The target was the protein ApaG, with the sequence: MDNTIEITVKPQYIPEKSDPVRPYHFFAYHITISNKGNNPAQLLSRYWHITDGQGNTEDVHGPGVIGQQPKLAPGESFEYTSFCPLPTPMGFMEGTYRMIDEAGREFDVEIKPFRLVAPQVLN

The starting design was an 86-residue minibinder: QLTREEVIEAAEKAAEYLLKEAKRRVKEKGSAKLIIEAPENIARPLIRFLKRLLKKNGLLESFRRPRSDPDEDGGLAFMVIRVRKQ

This is the structural model for those sequences.
């Protein structure tokens, strides 16, 4: 495999401003996609699998990011911030990015599972 | 599903979070491009709050919302915001 795409995810809990009647839990996550390989690669689509603390799941599919399919030259990075509300104070996200190289070979880059956790429940 | 009040609060919290990020990046590099994705229902009030906060802080250079299709984008909306100290 000559394709080396590195995914970094930095989740952040965003605390509630008020004391709501029905709790919800809001998270930001910042993603950096870096081409550490020697060949250009282009992002085609994405998939997310989201699991809440009760085991309920949601799948999100979409073309690229921002409706665009960024092409990353060797050494280039693309970053964005997204948000995820959960009905529970913890959950998980995982997924894949579908990429294509200049030879037309499609390949998946795994996004390792990461936890979304509200600090209050870690006691 | 979030209530209308919860959506507005989430949007305010997201806008405040992004303002802090914008300030940090502008302090470090003079300007930044923020690429942001949010659930469609949160995105509309988020855009309103974030633009107001960035303008109030003299940071908003430009704003772009690429065309979105909820069925194709998995119920997510996108925006691209450029920030620079005015």
């Amino acid at each position: 495999m000559d394709n080396t795409i590195e995914i970094t995810v930095k989740p952040q809990y965003i605390p509630e401003k008020s004391d709501p009647v029905r709790p919800y839990h809001f998270f930001a996550y910042h993603i950096t996609i870096s081409n550490k390989g020697n060949n250009p690669a282009q992002l085609l689509s994405r998939y997310w699998h989201i699991t809440d603390g009760q085991g309920n799941t949601e799948d999100v599919h979409g073309p690229g990011v921002i409706g665009q399919q960024p092409k990353l030259a060797p050494g280039e990075s693309f970053e964005y911030t997204s948000f995820c509300p959960l009905p529970t104070p913890m959950g998980f996200m995982e997924g894949t990015y579908r990429m294509i190289d200049e030879a037309g070979r499609e390949f998946d880059v795994e996004i390792k599972p990461f936890r979304l956790v509200a600090p209050q429940v870690l006691n | 599903q979030l209530t209308r009040e919860e959506v507005i609060e989430a949007a305010e919290k997201a806008a405040e979070y992004l303002l802090k990020e914008a300030k940090r990046r502008v302090k470090e590099k003079g300007s930044a491009k923020l690429i942001i994705e949010a659930p469609e229902n949160i995105a509309r009030p988020l855009i309103r709050f974030l633009k107001r906060l960035l303008k109030k802080n003299g940071l908003l250079e430009s704003f772009r919302r690429p065309r979105s299709d909820p069925d194709e984008d998995g119920g997510l909306a996108f925006m691209v915001i450029r920030v620079r100290k005015q």

The binder's first strand paired with a target strand at Thr81 and Ser82, and its first helix lay across the target's Tyr24, Phe26 and Phe83. Charged binder side chains met the target's Lys17, Arg22, Arg46 and Glu79. All structures and binding changes described here were computed, and none was measured in the laboratory.

## Design 1

Binder Glu6 was changed to Ala and Glu37 to Asp. The first-helix Glu6 had formed a salt bridge with target Arg22, and the first-strand Glu37 another with target Arg46. The variant was predicted to be a far poorer binder than the starting design, which remained the lead. No reliable pose emerged. Removing one acid and shortening another may have disturbed both charge pairs.

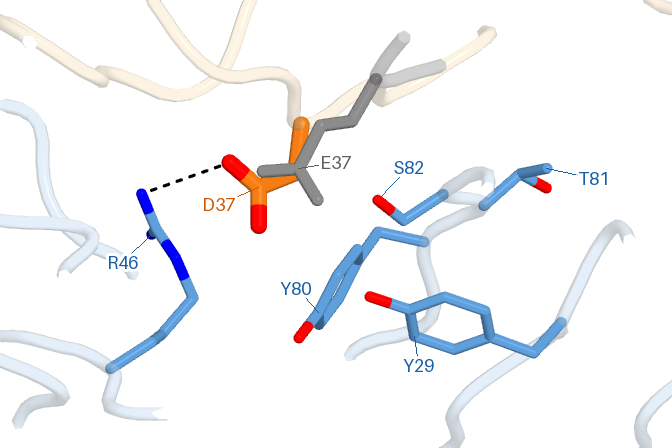
Glu37 to Asp near target Arg46 and Ser82, with the old side chain gray, the new one orange and target residues blue. Dashes in these pictures mark polar contacts in a single prediction; the discussion ignores those that don't recur across predictions.

## Design 2

The edits were Arg25 to Ile and Phe78 to Arg. Binder Arg25, in the first helix, had bonded to target His30 and Glu79, while third-strand Phe78 rested against target Arg46, Val65 and Ile66. The prediction was sharply reduced binding, with no dependable pose. A positive charge may have been ill suited to a largely hydrophobic patch beside the target's own arginine.

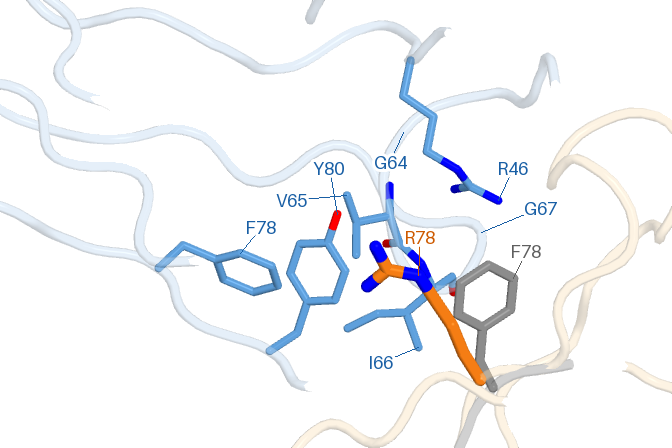
Phe78 to Arg, overlaid on the earlier pose, near target Arg46, Val65 and Ile66.

## Design 3

Binder Glu21, which had no persistent target contact, became Gln, and third-strand Leu76, which grazed target Arg46 and Val60, became Arg. Compared with the current lead, this variant was predicted to bind better, and both edits were carried forward. Arg76 hydrogen-bonded to target Tyr29, Ser82 and the Phe83 backbone, and a nearby binder loop gained contacts with target His61 and Pro63. Gln21 stayed uninvolved, so arginine's reach to polar partners was the likelier, though unproven, cause.

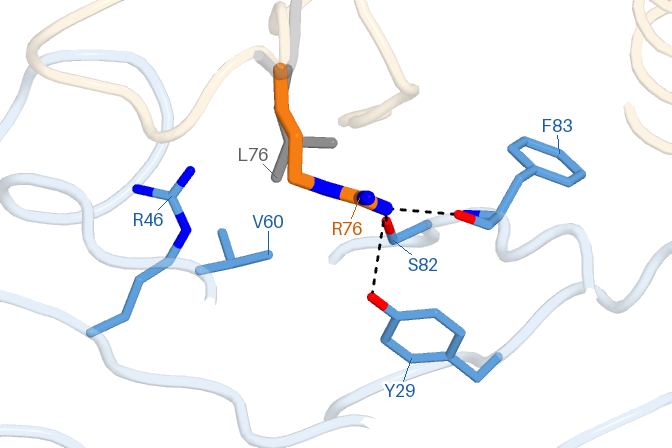
Leu76 to Arg near target Tyr29, Val60, Ser82 and Phe83.

## Design 4

This design combined Arg25 to Lys with Asp71 to Leu. Binder Arg25 had paired with target Glu79, whereas loop residue Asp71 had no regular partner. Predicted binding was preserved, and the lead was unchanged. Lys25 only brushed Glu79 and Leu71 made no lasting contact, suggesting that the salt bridge contributed little.

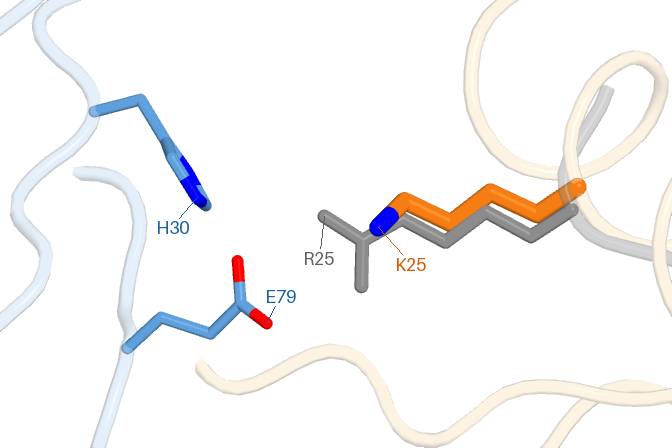
Arg25 to Lys near target His30 and Glu79.

## Design 5

Binder Ala14 was changed to Glu and Ile42 to His. From the first and second helices respectively, both had touched target Phe26, and Ala14 also met Phe83. The result was likely a much poorer binder than the current lead, and its placement was uncertain. Charged or polar groups would probably be costly to bury against these aromatic rings.

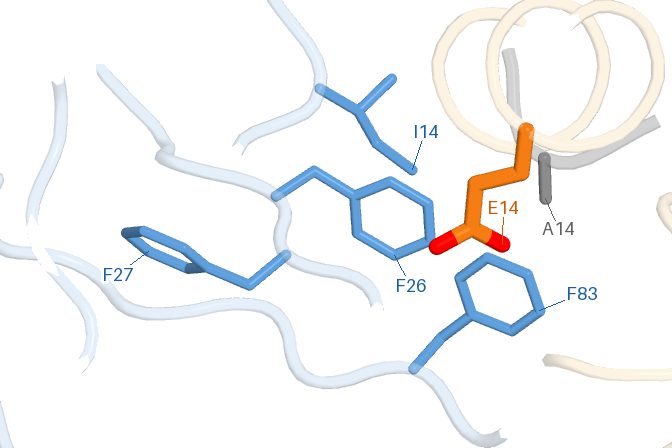
Ala14 to Glu, overlaid on the earlier pose, near target Phe26 and Phe83.

## Design 6

The edits were Ala38 to Thr and Asp73 to Met. Binder Ala38, in the first strand, had lightly touched target Ser82 and Phe83, and loop residue Asp73 bonded through its backbone to target Arg46. No appreciable effect on binding was predicted, and neither edit was kept. Met73 retained the backbone bond and reached target Pro63, but binder Glu72 lost that same contact, perhaps making an even exchange.

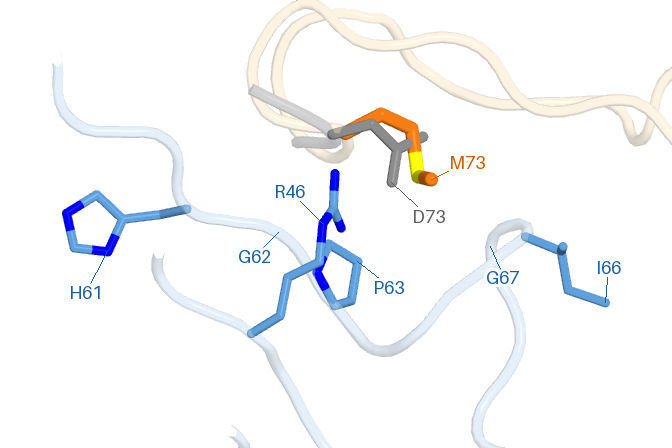
Asp73 to Met near target Arg46 and Pro63.

## Design 7

Binder Ala38 became Val, and second-helix Leu46 became Arg. Both had lain at the margin of target Phe83. Relative to the current lead, the variant was predicted to bind far worse, and no trustworthy pose was found. Since similarly sized Thr had been tolerated at position 38, suspicion fell on the charge at 46, which may have disrupted the binder's own packing.

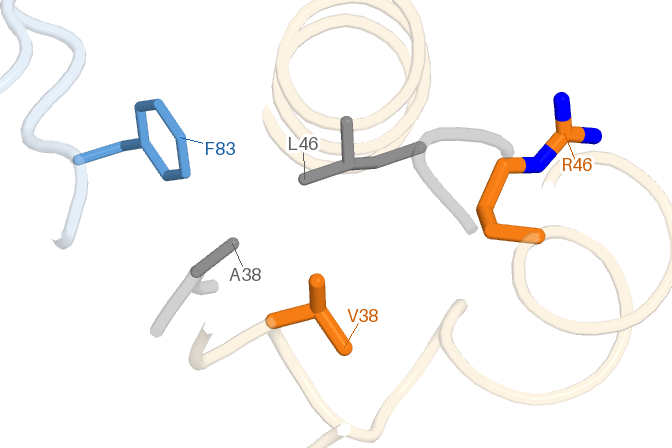
Ala38 to Val and Leu46 to Arg near target Phe83.

## Design 8

This design carried Glu16 to Gln and Tyr17 to Asn in the first helix. Binder Glu16 had paired with target Lys17, and binder Tyr17 had covered target Gln12, Ile14, Ala28 and Phe83. Predicted binding was diminished. The salt bridge vanished, and Asn17 hydrogen-bonded to Gln12 and touched Ile14 but reached neither Ala28 nor Phe83. One new hydrogen bond apparently could not replace both a charge pair and a broad ring.

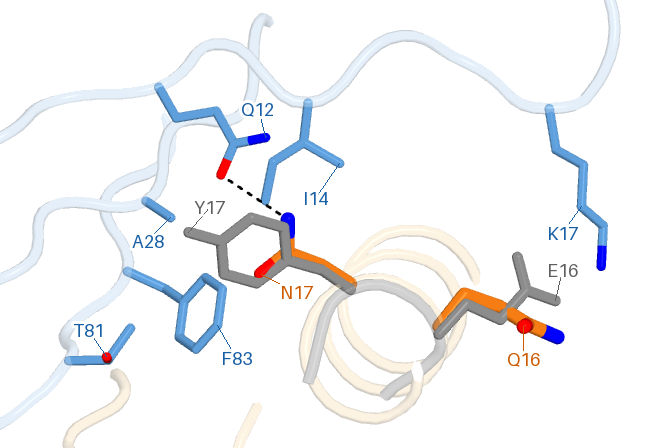
Tyr17 to Asn and Glu16 to Gln near target Gln12, Ile14, Lys17 and Phe83.

## Design 9

Binder Glu6, then lying against target Tyr24, was changed to His, and Arg25, the partner of target Glu79, to Gln. The variant was likely on par with the current lead, which was retained. His6 contacted target Asp19, Arg22 and Tyr24, while Gln25 lost touch with the target. Neither position seemed to require its original charge.

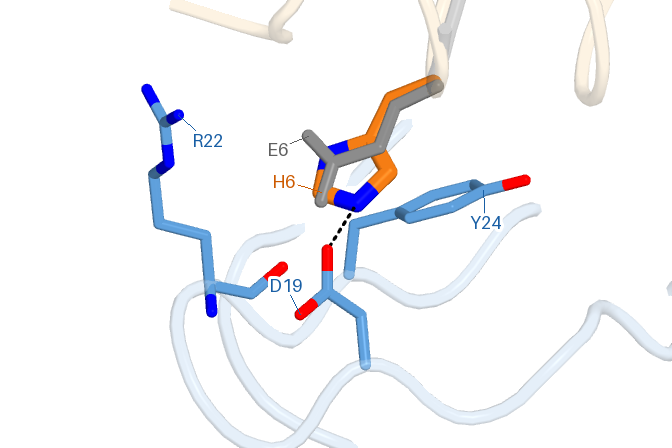
Glu6 to His near target Asp19, Arg22 and Tyr24.

## Design 10

The edits were Ile35 to Gln and Glu37 to Trp, both in the pairing strand. Binder Ile35 had nestled against target Ile66, Phe78 and Tyr80, and Glu37 had engaged target Arg46 and Ser82. The computed outcome was a large reduction in binding. Backbone pairing with target Thr81 survived, but Gln35 lost Ile66, and Trp37 gave up the salt bridge and the side-chain bond to Ser82. Strand pairing alone appeared insufficient.

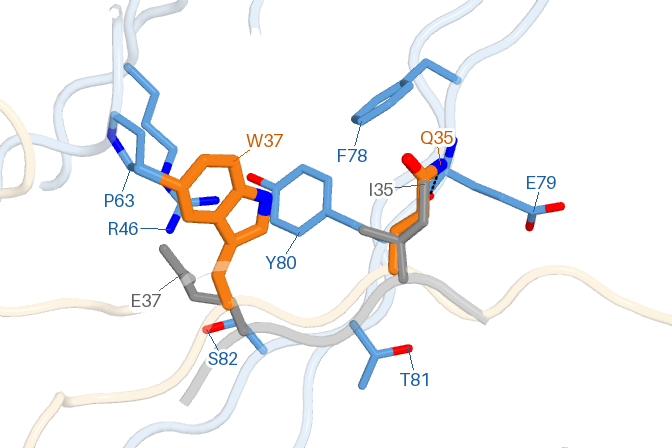
Glu37 to Trp and Ile35 to Gln near target Arg46, Phe78, Tyr80 and Ser82.

## Design 11

Binder Ala14, adjoining target Phe26 and Phe83, became Ser. Binder Phe78, adjoining target Arg46, Val65, Ile66 and Tyr80, became Tyr. The variant was expected to bind much worse than the current lead. Ser14 lost Phe26, and Tyr78 hydrogen-bonded to Arg46 but lost Val65 and Tyr80. Each edit added a hydroxyl at a mostly nonpolar contact, which probably compromised the fit.

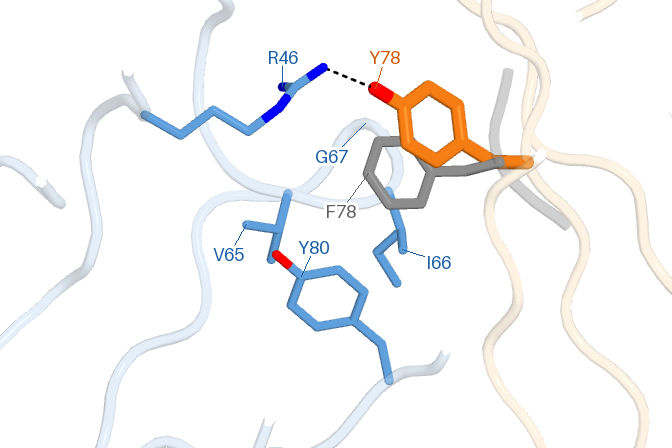
Phe78 to Tyr near target Arg46, Val65, Ile66 and Tyr80.

## Design 12

This design joined Ile35 to Leu with Pro39 to Ile. Binder Ile35 had contacted target Ile66, Phe78 and Tyr80, while Pro39, further along the strand, skimmed target Phe83 and Pro85. Predicted binding was greatly diminished, and no convincing pose remained to explain why. Replacing proline may have altered the local backbone shape.

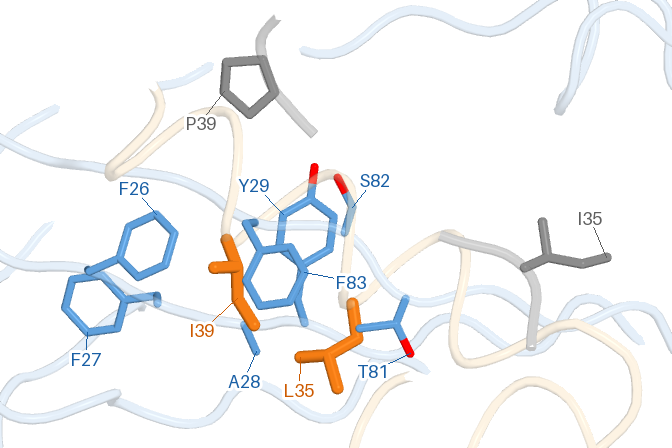
Ile35 to Leu and Pro39 to Ile, overlaid on the earlier pose, near target Phe26, Thr81 and Phe83.

## Design 13

Binder Glu37, the partner of target Arg46 and Ser82, was changed to Asp, and loop residue Pro66, which touched target Ile66, to Gly. This was likely a poorer binder than the current lead. Asp37 kept both partners but lost target Tyr80, Gly66 made no stable contact, and backbone bonds from binder residues 73 and 74 disappeared. A shorter acid, a more flexible loop, or both may have been responsible.

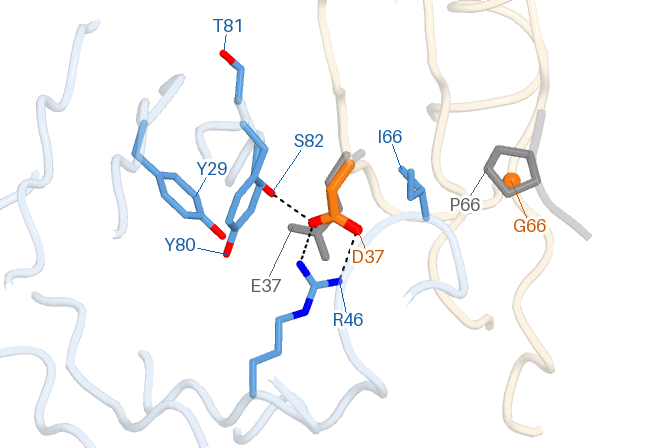
Glu37 to Asp and Pro66 to Gly near target Arg46, Ile66, Tyr80 and Ser82.

## Design 14

The edits were Ala10 to Ile and Ile35 to Arg. Binder Ala10, in the first helix, had faced target Tyr24 and Phe26, and Ile35 had faced target Ile66, Phe78 and Tyr80. The prediction was enhanced binding, and this design became the current lead. Ile10 kept both rings and added target Glu16. Arg35 hydrogen-bonded to the target Glu79 backbone, as Gln had, but also retained Ile66. Fuller helix packing and arginine's long aliphatic stem may each have helped.

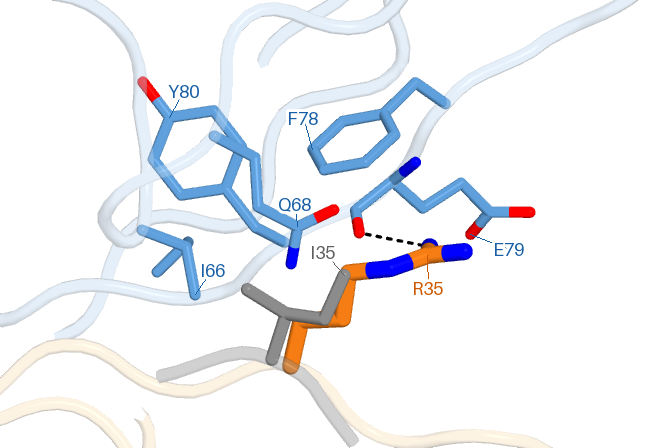
Ile35 to Arg near target Ile66, Phe78, Glu79 and Tyr80.

## Design 15

Binder Leu2, a loop residue against target Tyr24, became Val, and Glu37, still bonded to target Arg46 and Ser82, became Leu. Beside the current lead, the variant was predicted to bind far worse. Val2 kept its contact. Leu37 gained target Ile66 and Tyr80 but forfeited the polar side-chain bonds, which hydrophobic packing seemingly could not replace.

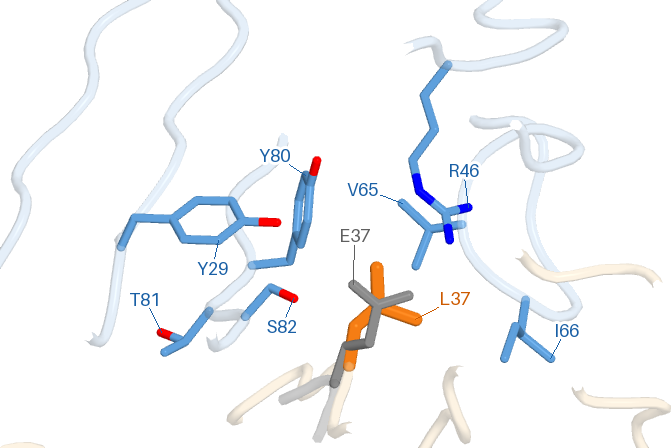
Glu37 to Leu near target Arg46, Ile66, Tyr80 and Ser82.

## Design 16

This design carried Arg44 to Glu and Val80 to Ile. Binder Arg44, in the second helix, had no consistent target contact, and third-strand Val80 just reached target Ile66 and Gln68. Predicted binding was maintained, and the edits were not adopted. Both positions stayed peripheral. Binder Glu37 lost its salt bridge to target Arg46, suggesting that this bond alone did not account for the sensitivity of position 37.

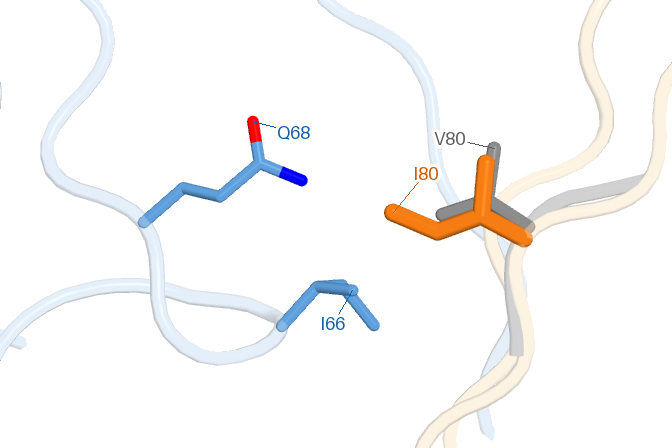
Val80 to Ile near target Ile66 and Gln68.

## Overall best design

Design 14 was the best overall and was predicted to bind better than the start, with a confidently modelled interface. It carried Ala10 to Ile, Glu21 to Gln, Ile35 to Arg and Leu76 to Arg: QLTREEVIEIAEKAAEYLLKQAKRRVKEKGSAKLRIEAPENIARPLIRFLKRLLKKNGLLESFRRPRSDPDEDGGRAFMVIRVRKQ

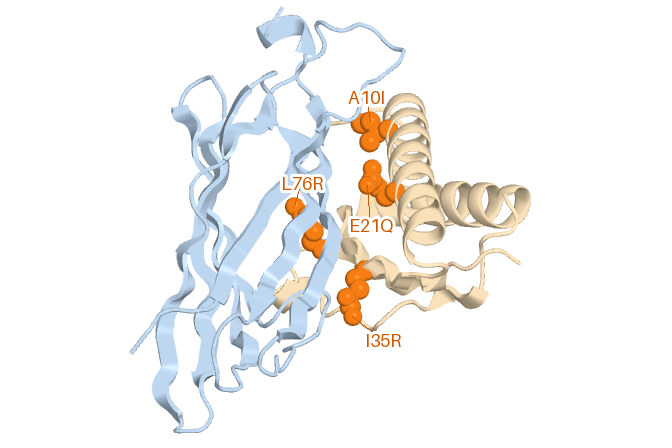
The final complex, with the target pale blue, the binder pale orange and side chains differing from the start as orange spheres.

Although edits were only tested in pairs, the predictions favored a binder strand paired at target Thr81, with Glu37 engaging target Ser82 and Arg46. They favored long side chains with polar tips at binder positions 35 and 76, where arginine reached the backbone of target Glu79 and Phe83 respectively. Over target Ile14, Tyr24, Phe26 and Phe83, they favored a hydrophobic binder face formed by Ile10, a small Ala14, an aromatic Tyr17 and Ile42, with binder Phe78 separately covering target Ile66. The charges at binder positions 6, 25 and 44 appeared dispensable. The changes to avoid, on these predictions, were replacing binder Glu37, Pro39 or Pro66, shrinking Tyr17, and adding polar or charged groups at binder positions 14, 42, 46 and 78.